User: The target is the DUF4911 domain-containing protein from Syntrophales: MIKKWFKLKRNHIAPVQFIVEGYEGMATVSTIDSHSAIIQICIMPDFVQEIVCVMESLKNKYFLEEIKYY

The starting minibinder is: MSKEEKKALKKLIKEFAANPELFEEFLKSLSPKEAMEFFIQITDVIFDDDDEDDEELIEELKTLKEPFREYMKEVKEAFLKNNQ

Computed backbone of the complex, before any changes:
Amino acid sequence: MIKKWFKLKRNHIAPVQFIVEGYEGMATVSTIDSHSAIIQICIMPDFVQEIVCVMESLKNKYFLEEIKYY
Amino acid sequence: MSKEEKKALKKLIKEFAANPELFEEFLKSLSPKEAMEFFIQITDVIFDDDDEDDEELIEELKTLKEPFREYMKEVKEAFLKNNQ
């Protein structure tokens, strides 16, 4: 699994989560900290390019900021 | 997106929720990229609106998630077969 973390606006968590859940089997989403609006996306390696395209569309629409989180 | 475009999308979501077979056929008419963008668009329209009727639309949108997941499973399987 490849893990990526994003900060976004709190009111955008629900739609972003709903969208990513549509790609079950390719990626999963978890809210790491709903207070600061940080989400984790786990990506299957076979579908990294496809999920990156989805995330680029989400970045443009919901202004996601990729962050490092451990 | 204009008010008229949002209203048209909301009507389409209601029609697809009432007729899941129409939604499945619509998805099959799109490329995988187009289908992915459409799912983002309908989700954004519903979650971005503050109207008090949005709870019904959210429930209708939720009924579309499973057909979309099934479509994406078929896309995934076709992709994996082509890479053997």
């Amino acid at each position: 699994m490849i893990k990526k973390w994003f900060k976004l606006k709190r009111n955008h968590i629900a739609p972003v989560q709903f969208i990513v859940e549509g790609y079950e089997g390719m990626a999963t989403v978890s809210t790491i900290d709903s207070h600061s609006a940080i989400i984790q996306i786990c990506i299957m390696p076979d579908f990294v390019q496809e999920i990156v395209c989805v995330m680029e569309s989400l970045k443009n629409k919901y202004f996601l900021e990729e962050i490092k989180y451990y | 997106m204009s008010k008229e475009e949002k209203k048209a999308l909301k009507k389409l979501i209601k029609e697809f929720a009432a007729n899941p077979e129409l939604f499945e056929e619509f998805l099959k008419s799109l490329s995988p990229k187009e289908a992915m963008e459409f799912f983002i668009q309908i989700t954004d329209v519903i979650f971005d609106d503050d109207d008090e009727d949005d709870e019904e639309l959210i429930e209708e949108l939720k009924t579309l998630k499973e057909p979309f997941r099934e479509y994406m499973k078929e896309v995934k399987e076709a992709f994996l077969k082509n890479n053997q």

All structures and binding effects here are predictions, not measurements, and may be mistaken.

Say whether K76->M in the binder hurts or helps binding.

Expert: Neither, by prediction, so the starting design remains the baseline. K76 rests against target F47. Methionine keeps that contact and adds target M26 and E50, but binder E37 loses its hydrogen bond to target S57, which may offset the gain.

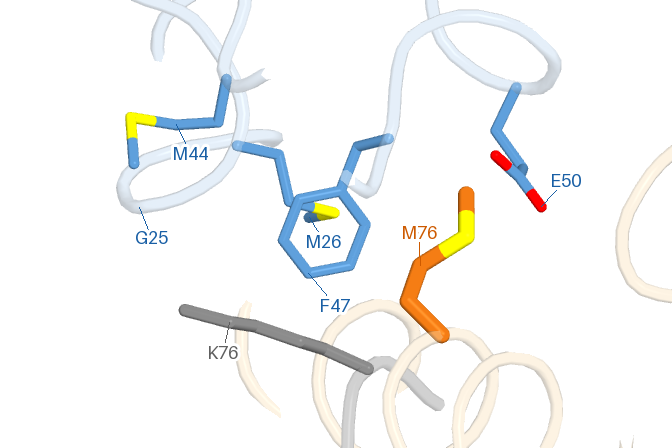
K76->M with the old side chain in gray, the new one in orange, and target residues including M26, F47 and E50 in blue. The close-ups each come from a single predicted structure, whose polar contacts are dashed; some don't hold up in repeat predictions, and the text doesn't count them.

User: Does L61->M with K62->R push affinity up or down?

Expert: Down, in the model, so neither change is kept. Binder residue 61 lies against target F18 before and after, while residue 62 only grazes that ring in either form. These contacts don't explain the decline.

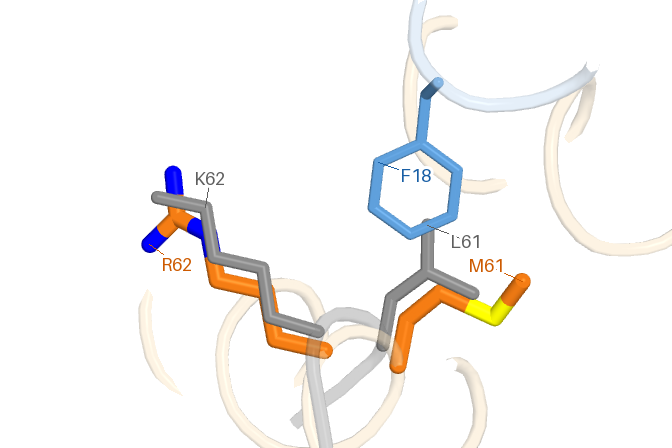
L61->M and K62->R beside target F18.

User: How do E37->R, T43->I, D44->S and F47->E look together?

Expert: Very poor; predicted binding deteriorates sharply, and the variant has no reliable placement. In the baseline, binder E37 hydrogen-bonds to target S57, and binder D44 bonds with target K61 and Y62. Binder T43 and F47 together cover target A14, P15, F18 and I19. A charged glutamate probably suits that nonpolar patch badly, but the four changes can't be separated.

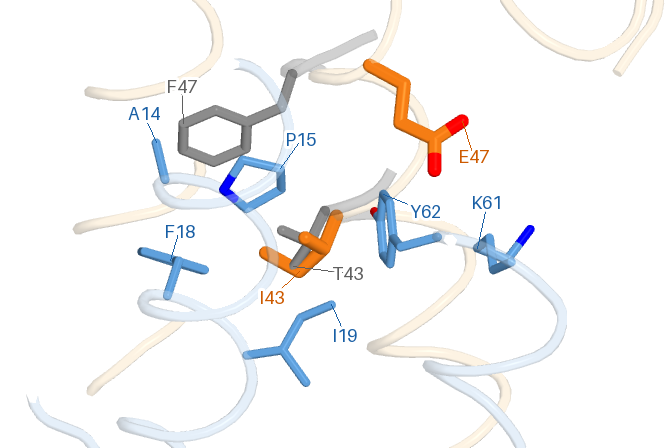
F47->E and T43->I laid onto the baseline pose, near target A14, P15, F18 and I19.

User: Does binding get worse or better with D44->A and K65->Q?

Expert: Far better, the prediction says, and this variant becomes the baseline. A44 gives up a salt bridge to target K61 and a hydrogen bond to target Y62, and simply touches that lysine. Q65 stays against target F18, adds a hydrogen bond to its backbone, and replaces a salt bridge to target E21 with a hydrogen bond. Binder M36, K76 and F79 also gain contacts. Burying charges costs favorable interactions with water, so neutral residues may fit better here, though neither change alone can take the credit.

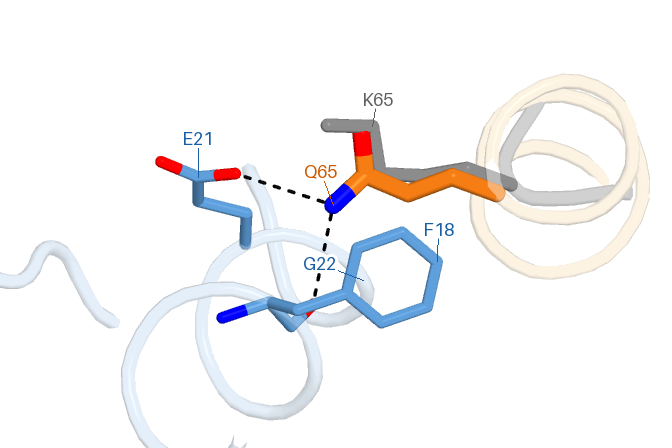
K65->Q beside target F18, E21 and G22.

User: Say whether Q65->R with V75->Y hurts or helps.

Expert: It hurts predicted binding badly. R65 forms a salt bridge with target E21 and touches target F18 and G22, but lacks glutamine's backbone hydrogen bond. V75 only brushes target M26, and Y75 finds no lasting contact. Binder K76 also loses target M26. The returning charge at 65 may contribute.

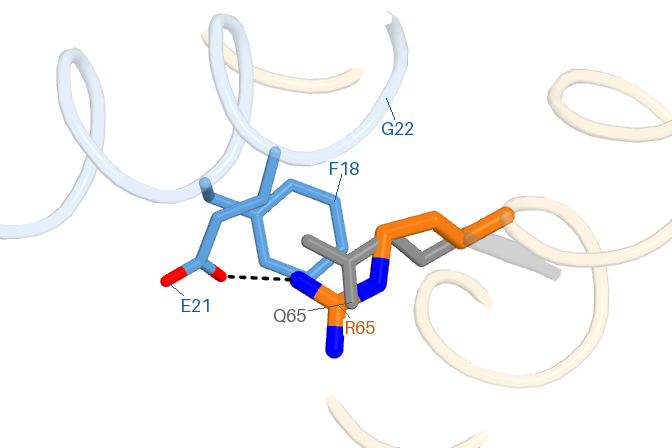
Q65->R near target F18, E21 and G22.

User: Does Q65->M move affinity up or down?

Expert: Neither direction, as modelled, so Q65 stays. Methionine trades glutamine's hydrogen bonds for packing against target F18, E21 and G22, while contacts elsewhere come and go. Those bonds therefore seem dispensable when a flexible, neutral side chain fills the space.

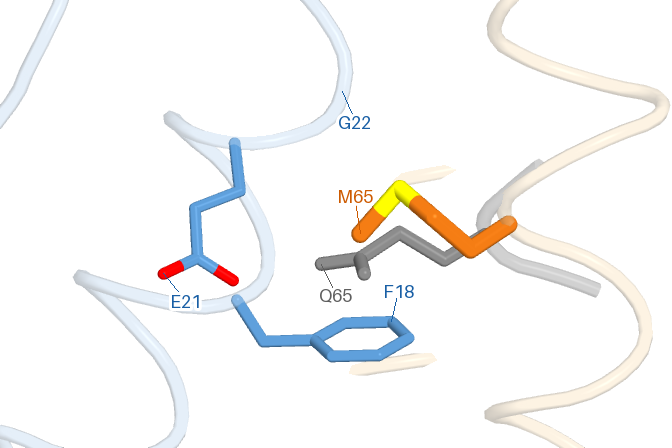
Q65->M with target F18, E21 and G22.

User: How does K62->Q with L80->A look for binding?

Expert: Poor; computed binding weakens. Binder K62 leans on target F18, which Q62 hardly reaches, and A80 loses leucine's contact with target F47. Shortening both side chains may remove useful nonpolar surface, since even lysine offers a hydrocarbon stem.

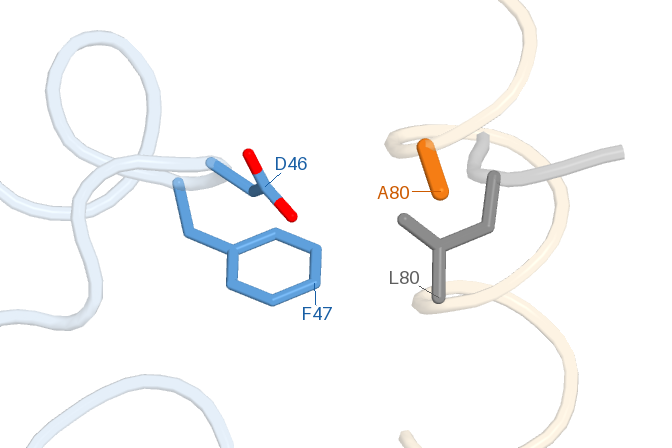
L80->A near target D46 and F47.

User: Is binding worse or better with D48->E and Q65->R?

Expert: Much worse, by prediction. Binder residue 48 goes from skimming target Y62 to skimming target K61. R65 again pairs with target E21 and loses the bond to target F18's backbone. Binder R69 and K76 also lose hydrogen bonds to the target backbone. Two poor variants now share R65, which casts suspicion on it without isolating it.

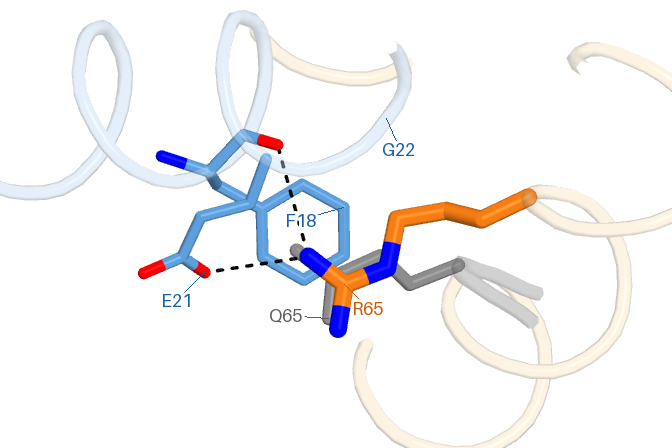
Q65->R alongside target F18, E21 and G22.

User: Say whether combining M36->L, I40->K, F47->L and M72->Q hurts or helps.

Expert: It is predicted to hurt greatly, leaving no dependable bound arrangement. In the baseline, binder M36 meets target C53 and V54, binder F47 covers the patch around target P15, and binder M72 touches target Y23. Binder I40 nestles against target I19 and L58, where lysine could be costly, though any of the changes may contribute.

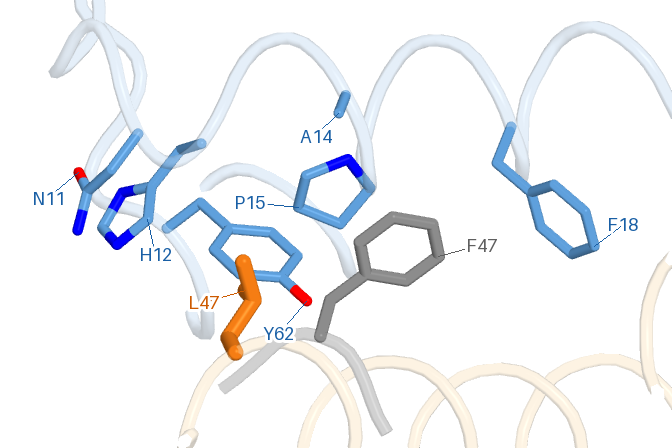
F47->L laid onto the baseline pose, near target A14, P15 and F18.

User: Does I40->V with Q65->F send affinity up or down?

Expert: Far down, in the model, and the binder shifts position. Residue 40 leaves target I19 and L58 for target V54. F65 spreads across target F18, I19, G22 and Y23 without glutamine's hydrogen bonds. The rigid ring may displace the binder, or the shorter valine may anchor it less well.

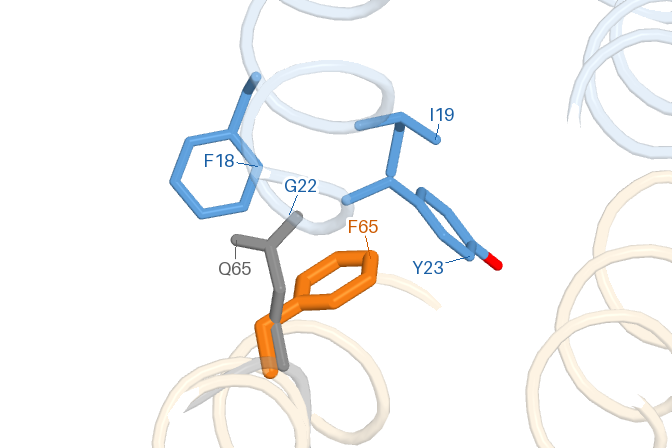
Q65->F with the old binder laid onto the new pose, beside target F18, I19, G22 and Y23.

User: How does F79->I look for binding?

Expert: Promising: predicted binding improves, and I79 joins the baseline. F79 contacts target D46 and F47, whereas isoleucine contacts target F47 and E50. Binder R69 gains target G22 and binder M72 gains target M26, although binder K76 loses target G25. The smaller, branched side chain may let the binder's fourth helix settle more comfortably.

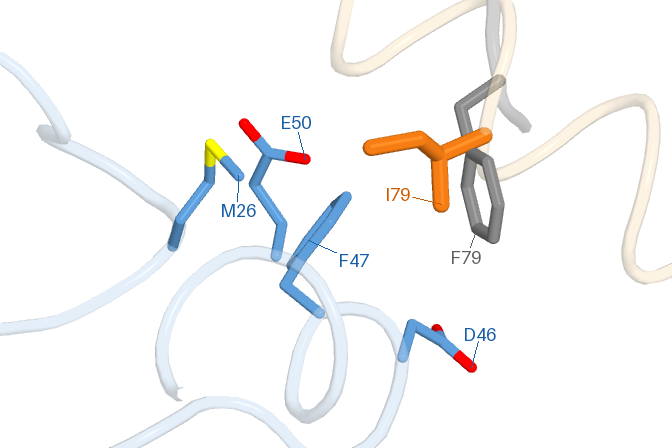
F79->I among target M26, D46, F47 and E50.

User: Does binding get worse or better with I40->V and F47->R?

Expert: Far worse is the expectation, and no trustworthy pose emerges. In the baseline, binder I40 touches target I19, L58 and K61, and binder F47 covers target A14, P15 and F18. Trimming one hydrophobic side chain and charging the other plausibly undermines both sites.

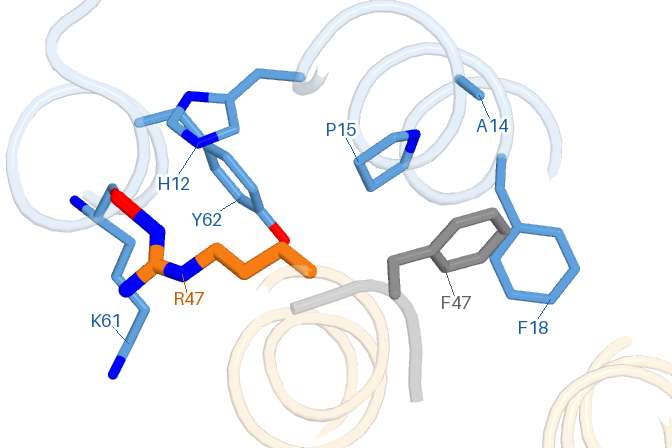
F47->R near target A14, P15, F18 and Y62.

User: Say whether F47->Y hurts or helps.

Expert: Neither, as computed, so the binder keeps F47. Tyrosine retains target A14 and P15 but loses target F18, and binder M72 slips off target M26. This patch appears to accept another aromatic ring.

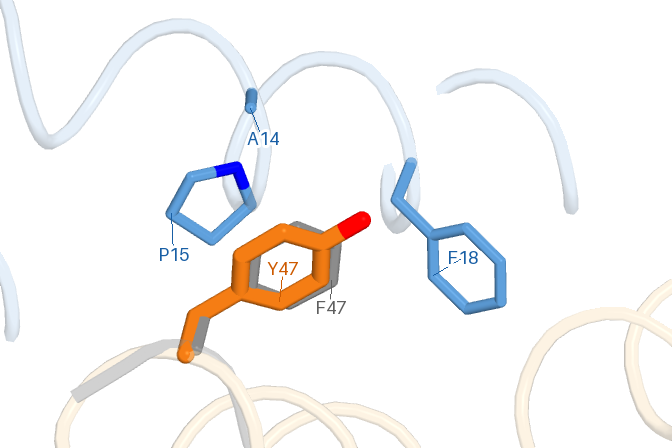
F47->Y beside target A14, P15 and F18.

User: Do K33->I, E37->M, F39->L and I79->F together push affinity up or down?

Expert: Neither direction, it seems from the prediction, so the baseline stands. I33 lies against target E50 and C53, where lysine hardly makes contact. M37 swaps a hydrogen bond to target S57 for packing along that helix. L39 keeps target I19 but exchanges target F18 for Y23, and residue 79 keeps its partners. Binder F47, however, loses target A14 and F18, so gains and losses may cancel.

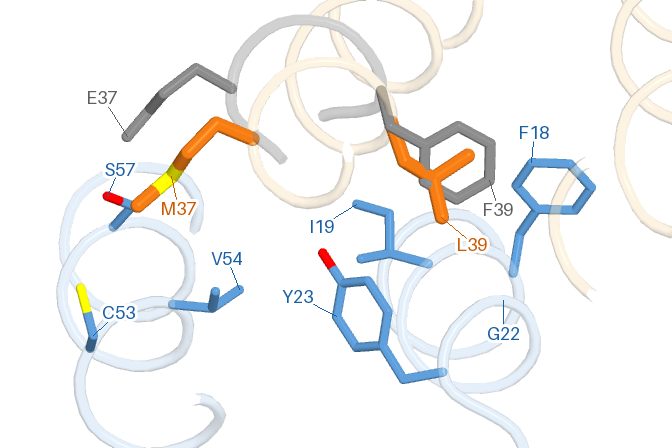
F39->L and E37->M with target F18, I19, Y23, C53, V54 and S57.

User: How do P32->R, R69->Q, M72->V and L80->R look together?

Expert: Promising: modelled binding improves, and all four enter the baseline. P32 has no stable target contact, whereas R32 forms a salt bridge with target E50. Q69 loses the salt bridge to target E24 but keeps its packing and its bond to target E21's backbone. V72 still touches target Y23 and M26, and binder V75 now meets the latter. R80 largely gives up leucine's contacts with target D46 and F47. The new salt bridge is a plausible contributor, but it isn't tested alone.

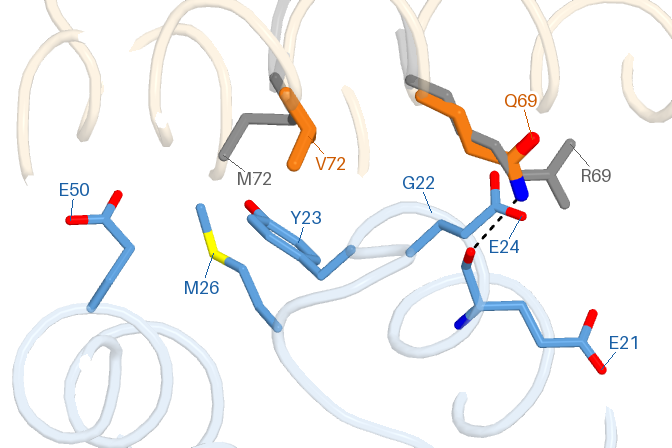
R69->Q and M72->V near target E21, G22, Y23, E24 and M26.

User: Is binding worse or better with I40->K, F47->M, L61->F and R80->K?

Expert: Much worse, by prediction, with the binder's placement uncertain. Baseline R80 is marginal, but binder I40 sits against target I19 and L58, and binder F47 and L61 both meet target F18. Disturbing three hydrophobic positions, one with a charge, may be too much for this surface.

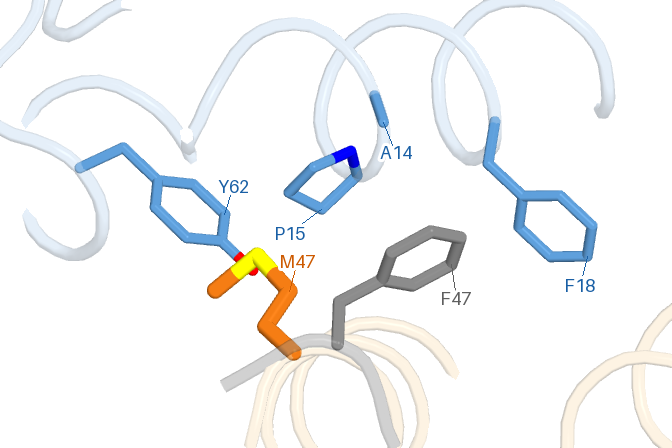
F47->M laid onto the baseline pose, beside target A14, P15, F18 and Y62.

User: Say whether V72->I with I79->A hurts or helps.

Expert: It hurts, in the model. Binder residue 72 keeps target Y23 and M26, while A79 loses isoleucine's hold on target F47 and E50. That missing packing is the likelier cause, suggesting a limit to how small residue 79 can be.

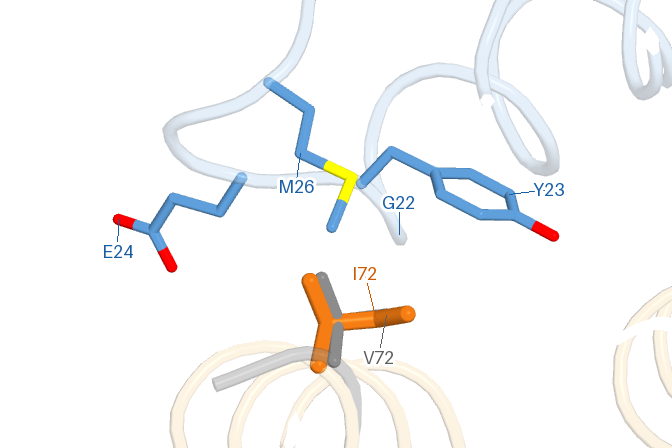
V72->I beside target G22, Y23, E24 and M26.

User: Does R32->Q with L61->H move affinity up or down?

Expert: Steeply down, as computed, and without a credible pose. Glutamine cannot reproduce R32's salt bridge to target E50, and histidine puts a polar ring where L61 meets target F18. Either or both could be responsible.

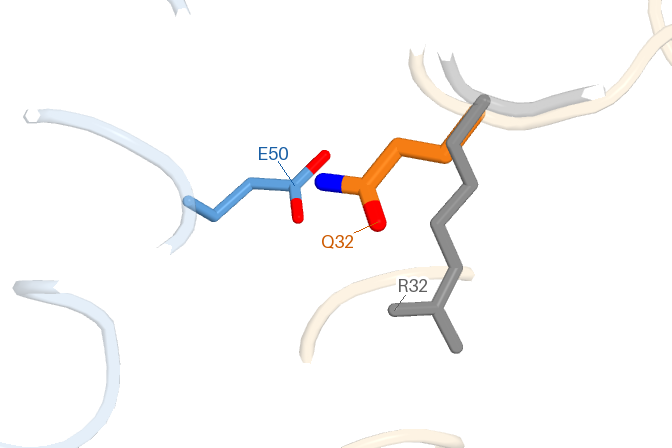
R32->Q laid onto the baseline pose, near target E50.

User: How does F47->N look for binding?

Expert: Very poor; predicted binding falls sharply. Phenylalanine spans target A14, P15 and F18, but asparagine reaches only the proline. Binder T43 also loses target P15, and binder E37 loses its bond to target S57. This single change shows that position 47 matters in the model, probably because a small polar side chain can't cover the nonpolar patch.

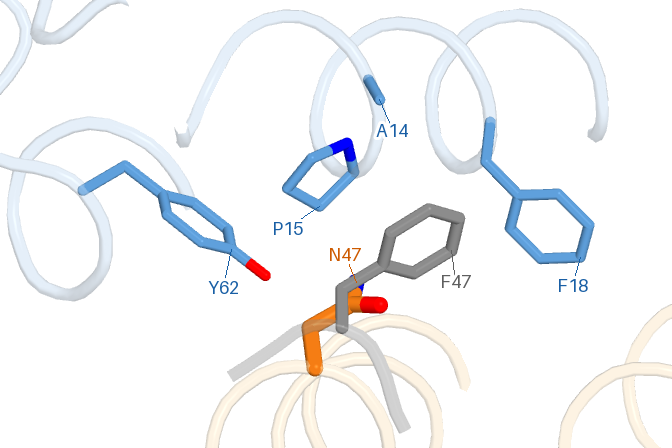
F47->N with target A14, P15, F18 and Y62.

User: Which design comes out best, and what does this target want from a binder?

Expert: The best carries D44->A, K65->Q, F79->I, P32->R, R69->Q, M72->V and L80->R. It is predicted to bind far better than the start, with a confidently modelled interface. Its sequence is: MSKEEKKALKKLIKEFAANPELFEEFLKSLSRKEAMEFFIQITAVIFDDDDEDDEELIEELKTLQEPFQEYVKEVKEAIRKNNQ

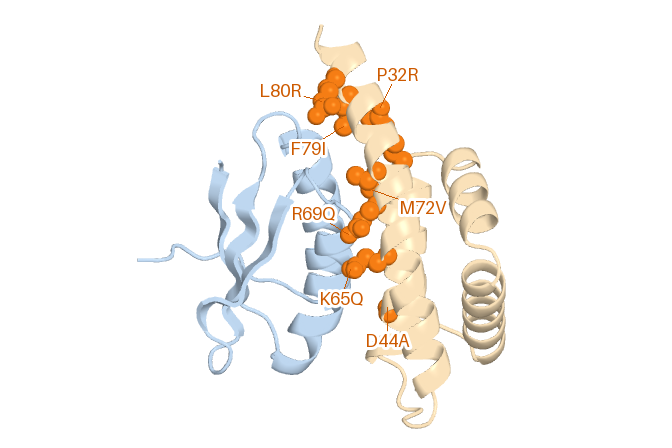
The final complex, with the target in pale blue, the binder in pale orange, and side chains that differ from the start as orange spheres.

The predictions favor hydrophobic cover for the target helix bearing A14, P15, F18 and I19, supplied by binder F39, I40, T43, F47 and L61, with K62 alongside. The clearest preference is an aromatic ring at binder 47, either phenylalanine or tyrosine. Support for I40 and L61 comes only from combined changes.

Nearby, they favor alanine at binder 44 together with a neutral, flexible residue at 65, where glutamine and methionine fare alike. Binder F68, Q69, V72, V75 and K76 line the target's stretch from E21 to M26. At binder 79, isoleucine does better than phenylalanine against target F47. Binder R32 offers a charged partner for target E50, while binder E37 and D48 hydrogen-bond to target S57 and Y62, respectively.

The predictions argue against asparagine at binder 47. Less directly, they disfavor a charge at binder 40 or 47, valine at 40, arginine or phenylalanine at 65, and alanine at 79. They favor well-fitted nonpolar packing, and do not reliably reward extra contacts or salt bridges.